# Pairing a minibinder with the helical face of a bacterial RNase III domain

The target, a bacterial RNase III domain-containing protein, presented a mixed chemical problem: nonpolar and aromatic side chains lay among arginines and glutamates. A binder had to cover the greasy surface without burying charges that had no partner.

Target sequence: MAEQELAWTGDAVLGLFARQHVLARLGRIDTPAFLELTSNGFLSCMGRPTRIEAEIGLVYNREGLAAAFSYIEARLLPTWRTQQSRRARQRSAR

Starting minibinder, 91 residues: NMSFEEEARELIEKAKGGDKEALKELIEFLGKYNPEAAKILAKVAKKGYKKALKSILELLEEYVKYASSPEDFADSAQSFITFRAAKAAKQ

All structures and outcomes here were predicted computationally, and none was tested by experiment.

The starting binder engaged the site through helices 4 and 5 and the loop between them. It covered the target's Leu58, Val59 and Tyr71 and directed acidic side chains at the target's Arg48, Arg51 and Arg62. Each design was built on and compared with the best so far, called the template. All mutations refer to the binder.

## The nonpolar patch and neighboring arginines

Design 1 was E58D+F80D+F83I, and predicted binding moved sharply downward, leaving no reliable pose. In the template, binder Phe80 lay against the target's Glu55, Leu58, Val59 and Tyr71, and binder Phe83 against Ser70, Tyr71 and Ala74. An aspartate in that largely nonpolar setting was a likely liability, although the design also removed the second ring and shortened the acid paired with target Arg62.

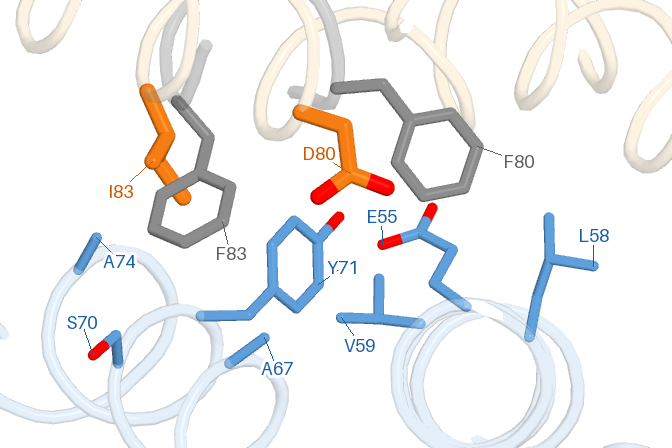
F80D and F83I laid onto the template's pose near target Leu58, Val59 and Tyr71, with old side chains gray, new ones orange and target residues blue. These views use one predicted model apiece and draw its polar contacts as dashes; only those that persist from model to model count as bonds in the text.

After design 2, E62R+F83L, modelled binding was greatly reduced, again without a credible pose. Binder Glu62 had touched target Leu58 and formed a salt bridge with target Arg62, so arginine would have set like charges together. Leucine at binder position 83 stayed nonpolar but lacked the flat ring that had met target Tyr71.

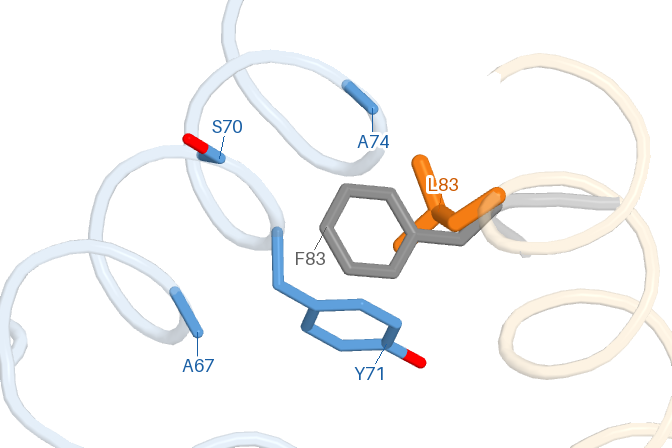
F83L laid onto the template's pose beside target Ala67, Ser70, Tyr71 and Ala74.

Design 3, E62R+D75N+F83Y, lowered predicted affinity and could not be placed with confidence. It repeated the charge reversal and neutralized binder Asp75, a salt-bridge partner of target Arg51. Tyrosine preserved the ring at binder position 83, but its own effect could not be separated from theirs.

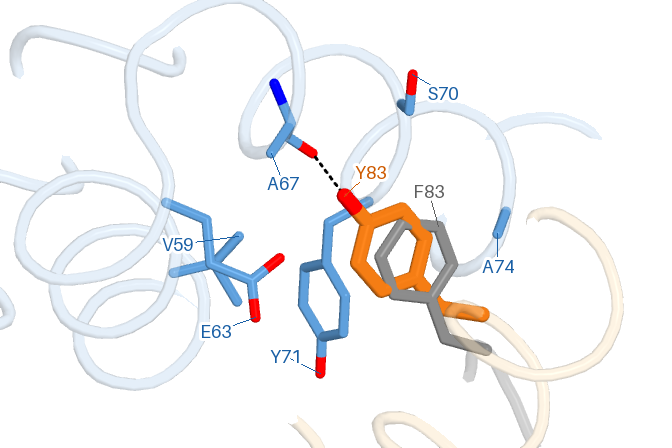
F83Y with target Val59, Ala67, Ser70, Tyr71 and Ala74.

With L59K+D72E, design 4 came out far weaker than the template in the prediction, and no dependable pose emerged. Binder Leu59 had rested on target Leu58, and lysine brought a charge to that nonpolar contact. This seemed the likelier cause, since glutamate at binder position 72 kept the charge that had paired with target Arg48 and Arg51.

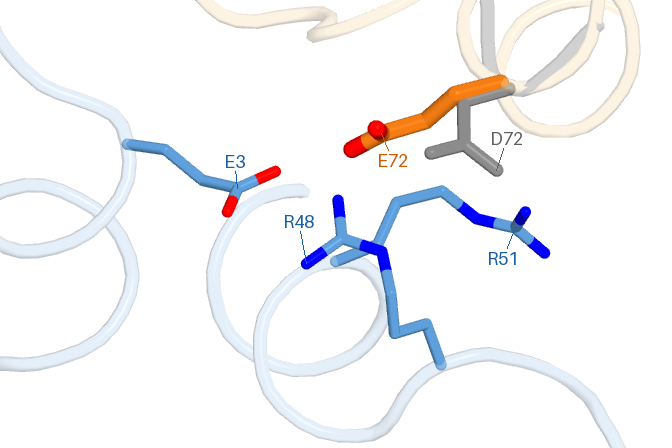
D72E laid onto the template's pose near target Glu3, Arg48 and Arg51.

For design 5, L59E+D72W, computed binding moved downward and the pose was uncertain. The opposite charge now faced target Leu58, while tryptophan removed the acid serving target Arg48 and Arg51. Either could have been costly, and the starting binder remained the template.

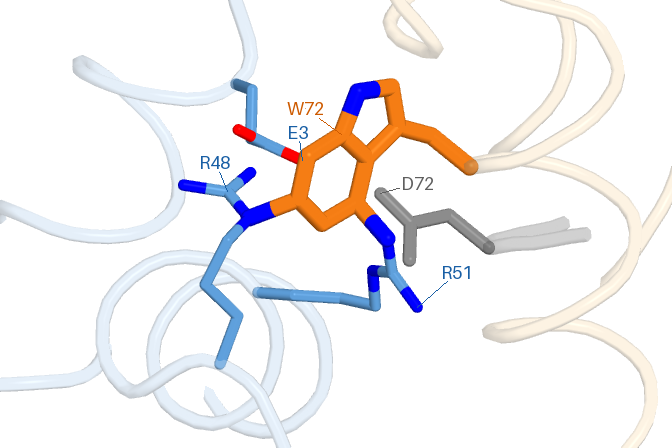
D72W with target Glu3, Arg48 and Arg51.

## The edges of the site and the central helix contacts

Design 6, R9E+R84M, improved predicted binding and became the template. Binder position 9, in helix 1, made no persistent target contact with either side chain. Binder Met84 leaned on target Glu63 where arginine had formed a salt bridge, and binder Tyr63 lost touch with target Ala54. These contacts did not explain the gain, but they suggested that this salt bridge was dispensable.

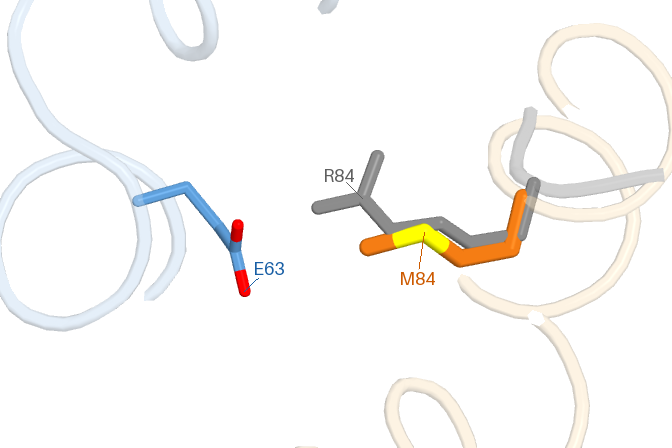
R84M beside target Glu63.

Expected affinity fell with design 7, Y66F+S79I. Binder Phe66 still met target Glu3 and Leu6 but no longer Met1 or Ala2. Binder Ile79 lay against target Tyr71 and Arg75, without serine's hydrogen bond to Arg75. Binder Ser55 and Tyr63 gained hydrogen bonds, but Tyr63 left target Leu58 and binder Asp72 lost its salt bridge to target Arg48. The cost may have come from the missing serine hydroxyl or this wider shift.

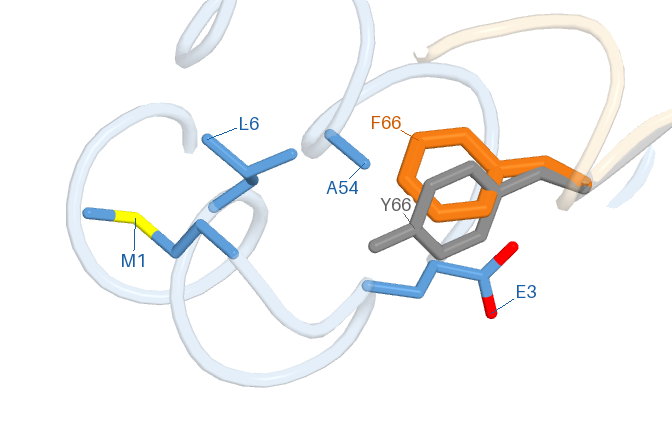
Y66F with target Met1, Glu3, Leu6 and Ala54, the old binder laid onto the new pose.

With L59V+D75F+S76P, design 8 was predicted to bind far more weakly and had no trustworthy pose. Valine shortened the binder's reach toward target Leu58 and Arg62, and phenylalanine replaced an acid that now only grazed target Arg51. Proline removed binder Ser76's hydrogen bond to target Glu55 and, lacking a backbone NH, probably disturbed helix 5.

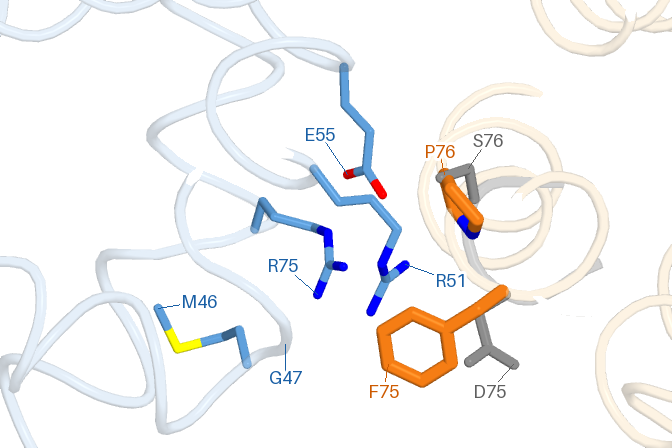
S76P and D75F laid onto the template's pose near target Arg51, Glu55 and Arg75.

Design 9, E58Q+E62L+S76W, sent modelled binding steeply downward, with no settled pose. Both binder glutamates that had paired with target Arg62 became neutral. Tryptophan also replaced the small serine bonded to target Glu55, making crowding a plausible, though unisolated, cause.

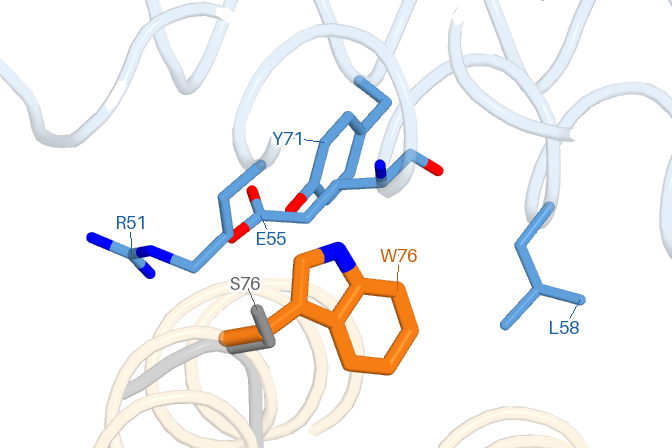
S76W laid onto the template's pose among target Arg51, Glu55, Leu58 and Tyr71.

After design 10, E9R+Y63R, predicted binding was essentially unchanged, and the template stayed. Binder position 9 still had no regular contact. Binder Arg63 exchanged tyrosine's packing on target Leu6 and Leu58 for a salt bridge to Glu3, but also approached the positive Arg48, while binder Asp72 stopped packing against target Arg51. Gains and losses may have cancelled, and the tyrosine ring appeared replaceable.

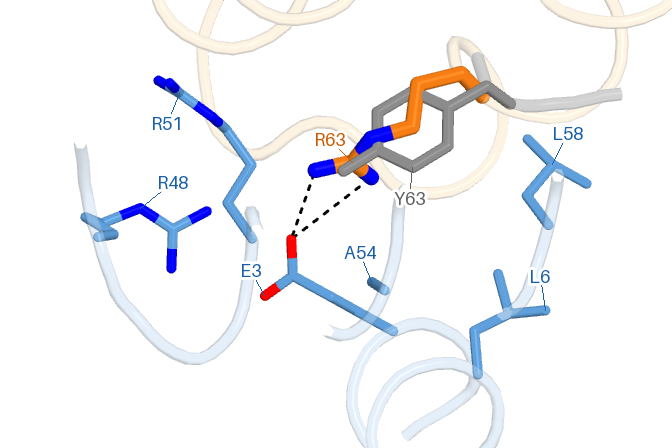
Y63R with target Glu3, Leu6, Arg48 and Leu58.

Design 11, F4W+S68E, raised computed affinity and was carried forward. Binder Ser68, in the loop, had only brushed target Glu3 and Arg48. Glutamate reached far enough to lie along Arg48 and form a salt bridge, despite nearing the like-charged Glu3. This was the more visible explanation, as binder position 4 made no lasting target contact before or after.

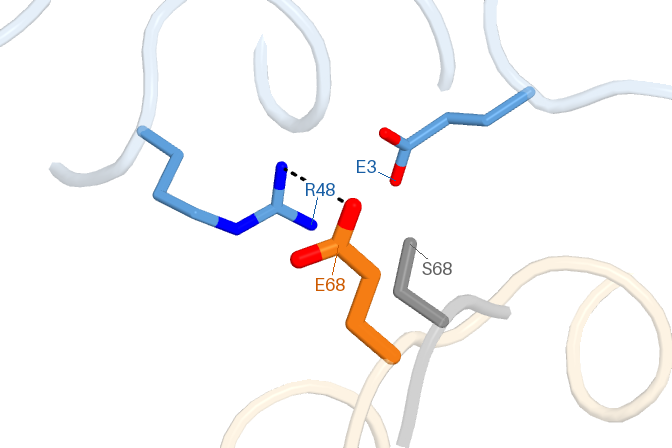
S68E with target Glu3 and Arg48.

With L59F+F80I, design 12 came out weaker than the template in the model. Binder Phe59 added target Val59 to leucine's contacts with Leu58 and Arg62. Binder Ile80, however, only skimmed target Tyr71, giving up the ring's contacts with Glu55, Leu58 and Val59, and binder Met84 left target Glu63. Extra bulk on helix 4 apparently could not replace the ring on helix 5.

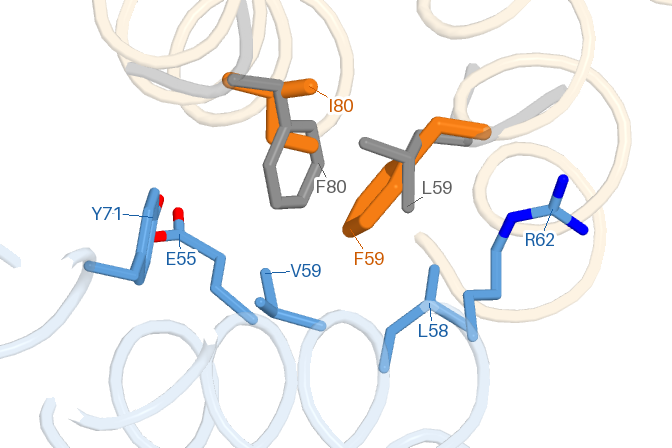
L59F and F80I with target Glu55, Leu58, Val59, Arg62 and Tyr71.

## The charged rim and its supporting packing

Design 13, Y63E+D72E+M84E, moved predicted binding upward and became the template. The longer binder Glu72 kept the salt bridges to target Arg48 and Arg51 and now packed against both, while binder Asp75 gained salt bridges to target Arg51 and Arg75. These plausibly outweighed the new repulsions, with binder Glu63 and Asp75 near target Glu55 and binder Glu84 near target Glu63. The return of D72E here also pointed toward L59K as the trouble in design 4.

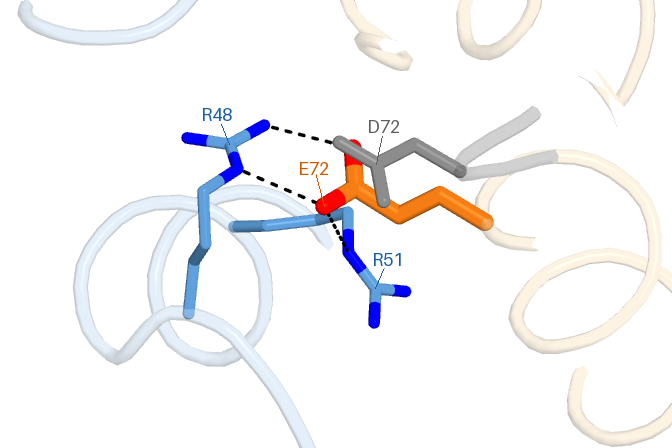
D72E with target Arg48 and Arg51.

Modelled binding was greatly reduced by design 14, E68D+K87N. Binder Asp68 retained the salt bridge to target Arg48 but no longer lay along its side chain. Binder Asn87 lost lysine's salt bridge to target Glu63, and binder Ser79 lost a hydrogen bond to target Tyr71. Losing the lysine may have mattered especially because it left binder Glu84 facing the target's acid with less compensating charge.

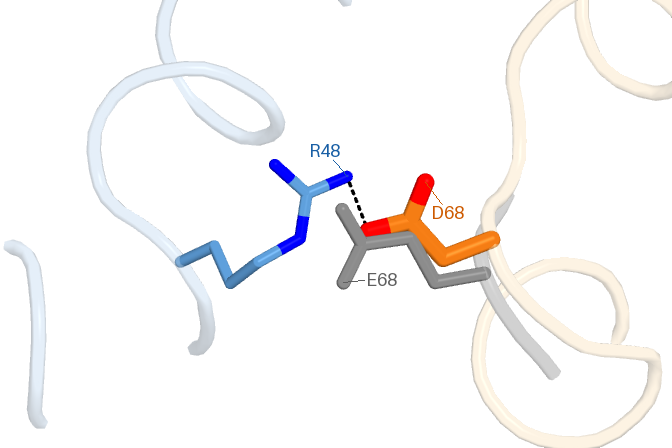
E68D beside target Arg48.

Design 15, E62V+E63L, improved expected affinity and was adopted. Binder Val62 kept contact with target Leu58 while surrendering the salt bridge to Arg62. Binder Leu63 barely reached target Leu58 but removed the acid near Glu55. That relief may have driven the gain, even though binder Glu72 drew near target Glu3 and lost its packing on Arg48 and its salt bridge to Arg51.

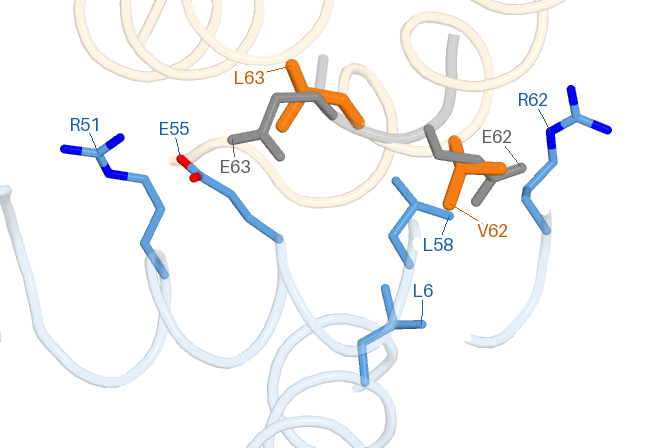
E62V and E63L with target Glu55, Leu58 and Arg62.

With L60I+S79P, design 16 was predicted to be far weaker, and its pose was unreliable. Binder Leu60 had made no consistent target contact, whereas binder Ser79 had hydrogen-bonded to target Tyr71 and Arg75. Proline removed that hydroxyl and probably strained helix 5, though an effect of isoleucine on the binder's fold remained possible.

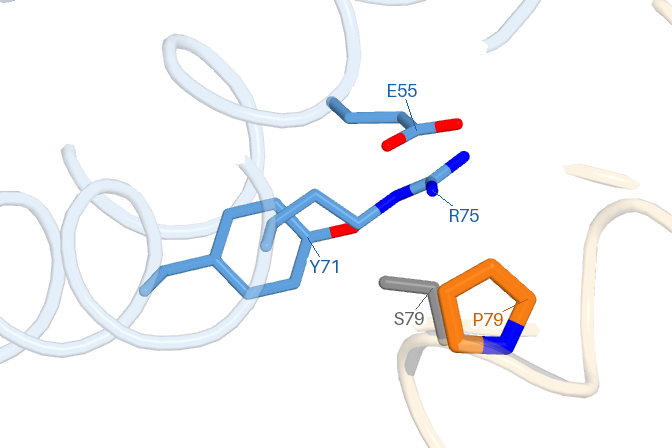
S79P with target Glu55, Tyr71 and Arg75.

For design 17, E58G+Y66I+E68L, computed binding moved upward, making it the template. Binder Gly58 gave up the remaining salt bridge to target Arg62, and binder Ile66 held target Glu3 and Leu6 but released Ala54. Binder Leu68 kept the packing on target Arg48, shedding both the salt bridge and the repulsion from Glu3. Binder Leu59 also reached target Val59, and binder Glu72 regained its salt bridge to target Arg51. The loop seemed to need contact with Arg48 more than it needed charge.

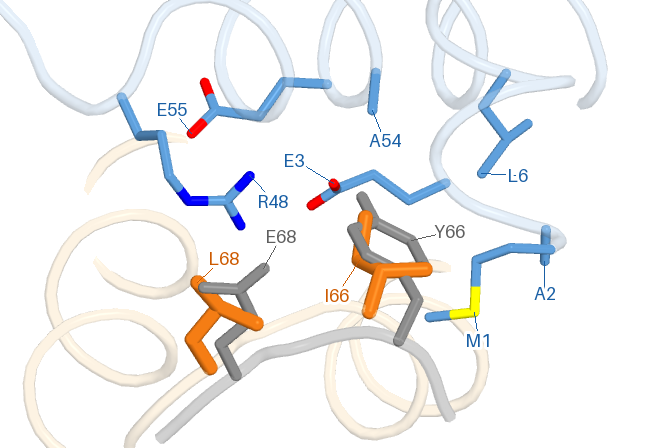
Y66I and E68L with target Glu3, Leu6, Arg48 and Ala54.

Design 18, K20E+L68S+E84Y, reduced predicted binding. Binder position 20 had no stable target contact, and binder Ser68 traded packing on target Arg48 for a hydrogen bond. Binder Tyr84 rested on target Glu63, removing a repulsion, but binder Lys87 lost its salt bridge there and binder Phe83 left target Ala67. As in design 14, a shorter loop residue and a lost lysine pairing came together, so neither could take the blame alone.

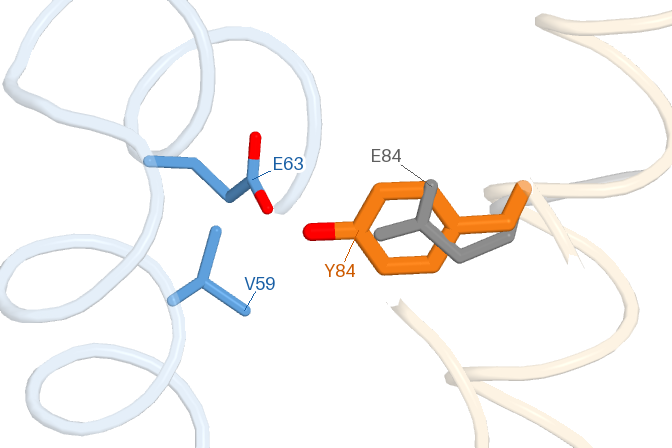
E84Y with target Val59 and Glu63.

Modelled affinity dropped sharply with design 19, L59F+F80V+F83A, which yielded no convincing pose. Both helix 5 rings gave way to small side chains, probably uncovering the target surface around Leu58, Val59, Ala67 and Tyr71. Phenylalanine at binder position 59 again did not rescue a design lacking Phe80.

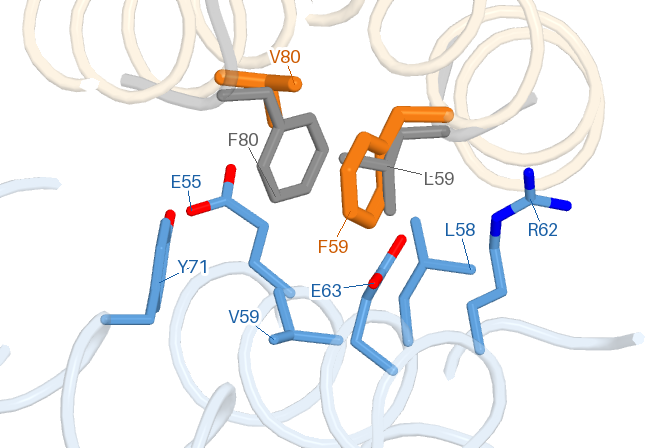
L59F and F80V laid onto the template's pose near target Leu58, Val59 and Tyr71.

## The assembled interface

Design 17 was the best overall, with a confidently modelled interface and far stronger predicted binding than the start. It carried F4W+R9E+E58G+E62V+Y63L+Y66I+S68L+D72E+R84E.

Final sequence: NMSWEEEAEELIEKAKGGDKEALKELIEFLGKYNPEAAKILAKVAKKGYKKALKSILGLLEVLVKIALSPEEFADSAQSFITFEAAKAAKQ

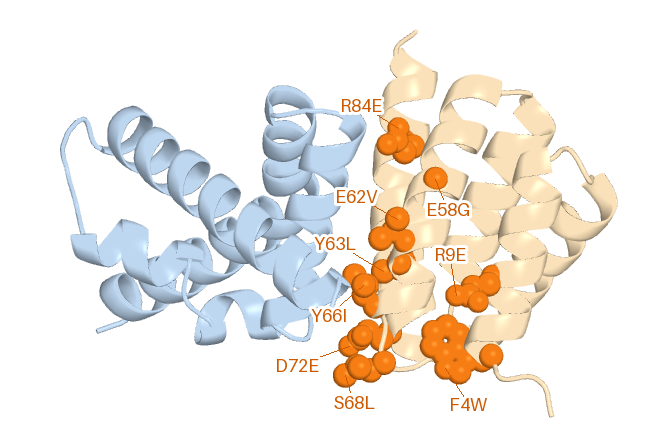
The whole final complex, with the target pale blue, the binder pale orange and side chains that differ from the start as orange spheres.

## What the target wanted from a binder

The predictions favored a nonpolar center, with binder Phe80, Phe83 and Leu59 covering the target's Leu58, Val59 and Tyr71. Binder Val62 and Ile66 extended that cover from target Leu58 to Leu6. Small hydroxyl-bearing residues suited binder positions 76 and 79, within hydrogen-bonding reach of target Glu55 and Arg75. Every design altering Leu59, Ser76, Ser79, Phe80 or Phe83 fared worse, although mutations always came in groups, so individual contributions remained inferences.

At the rim, the predictions favored acids at binder positions 72 and 75 for target Arg48, Arg51 and Arg75, and binder Lys87 opposite target Glu63. Binder position 68 did best with a side chain long enough to lie along target Arg48, whether glutamate or leucine. Salt bridges to target Arg62 appeared optional, and binder positions 63 and 84 accepted varied chemistry.

The predictions argued against charge at binder positions 59 or 80, arginine at 62, smaller replacements for the helix 5 rings, and proline or bulk in place of that helix's serines.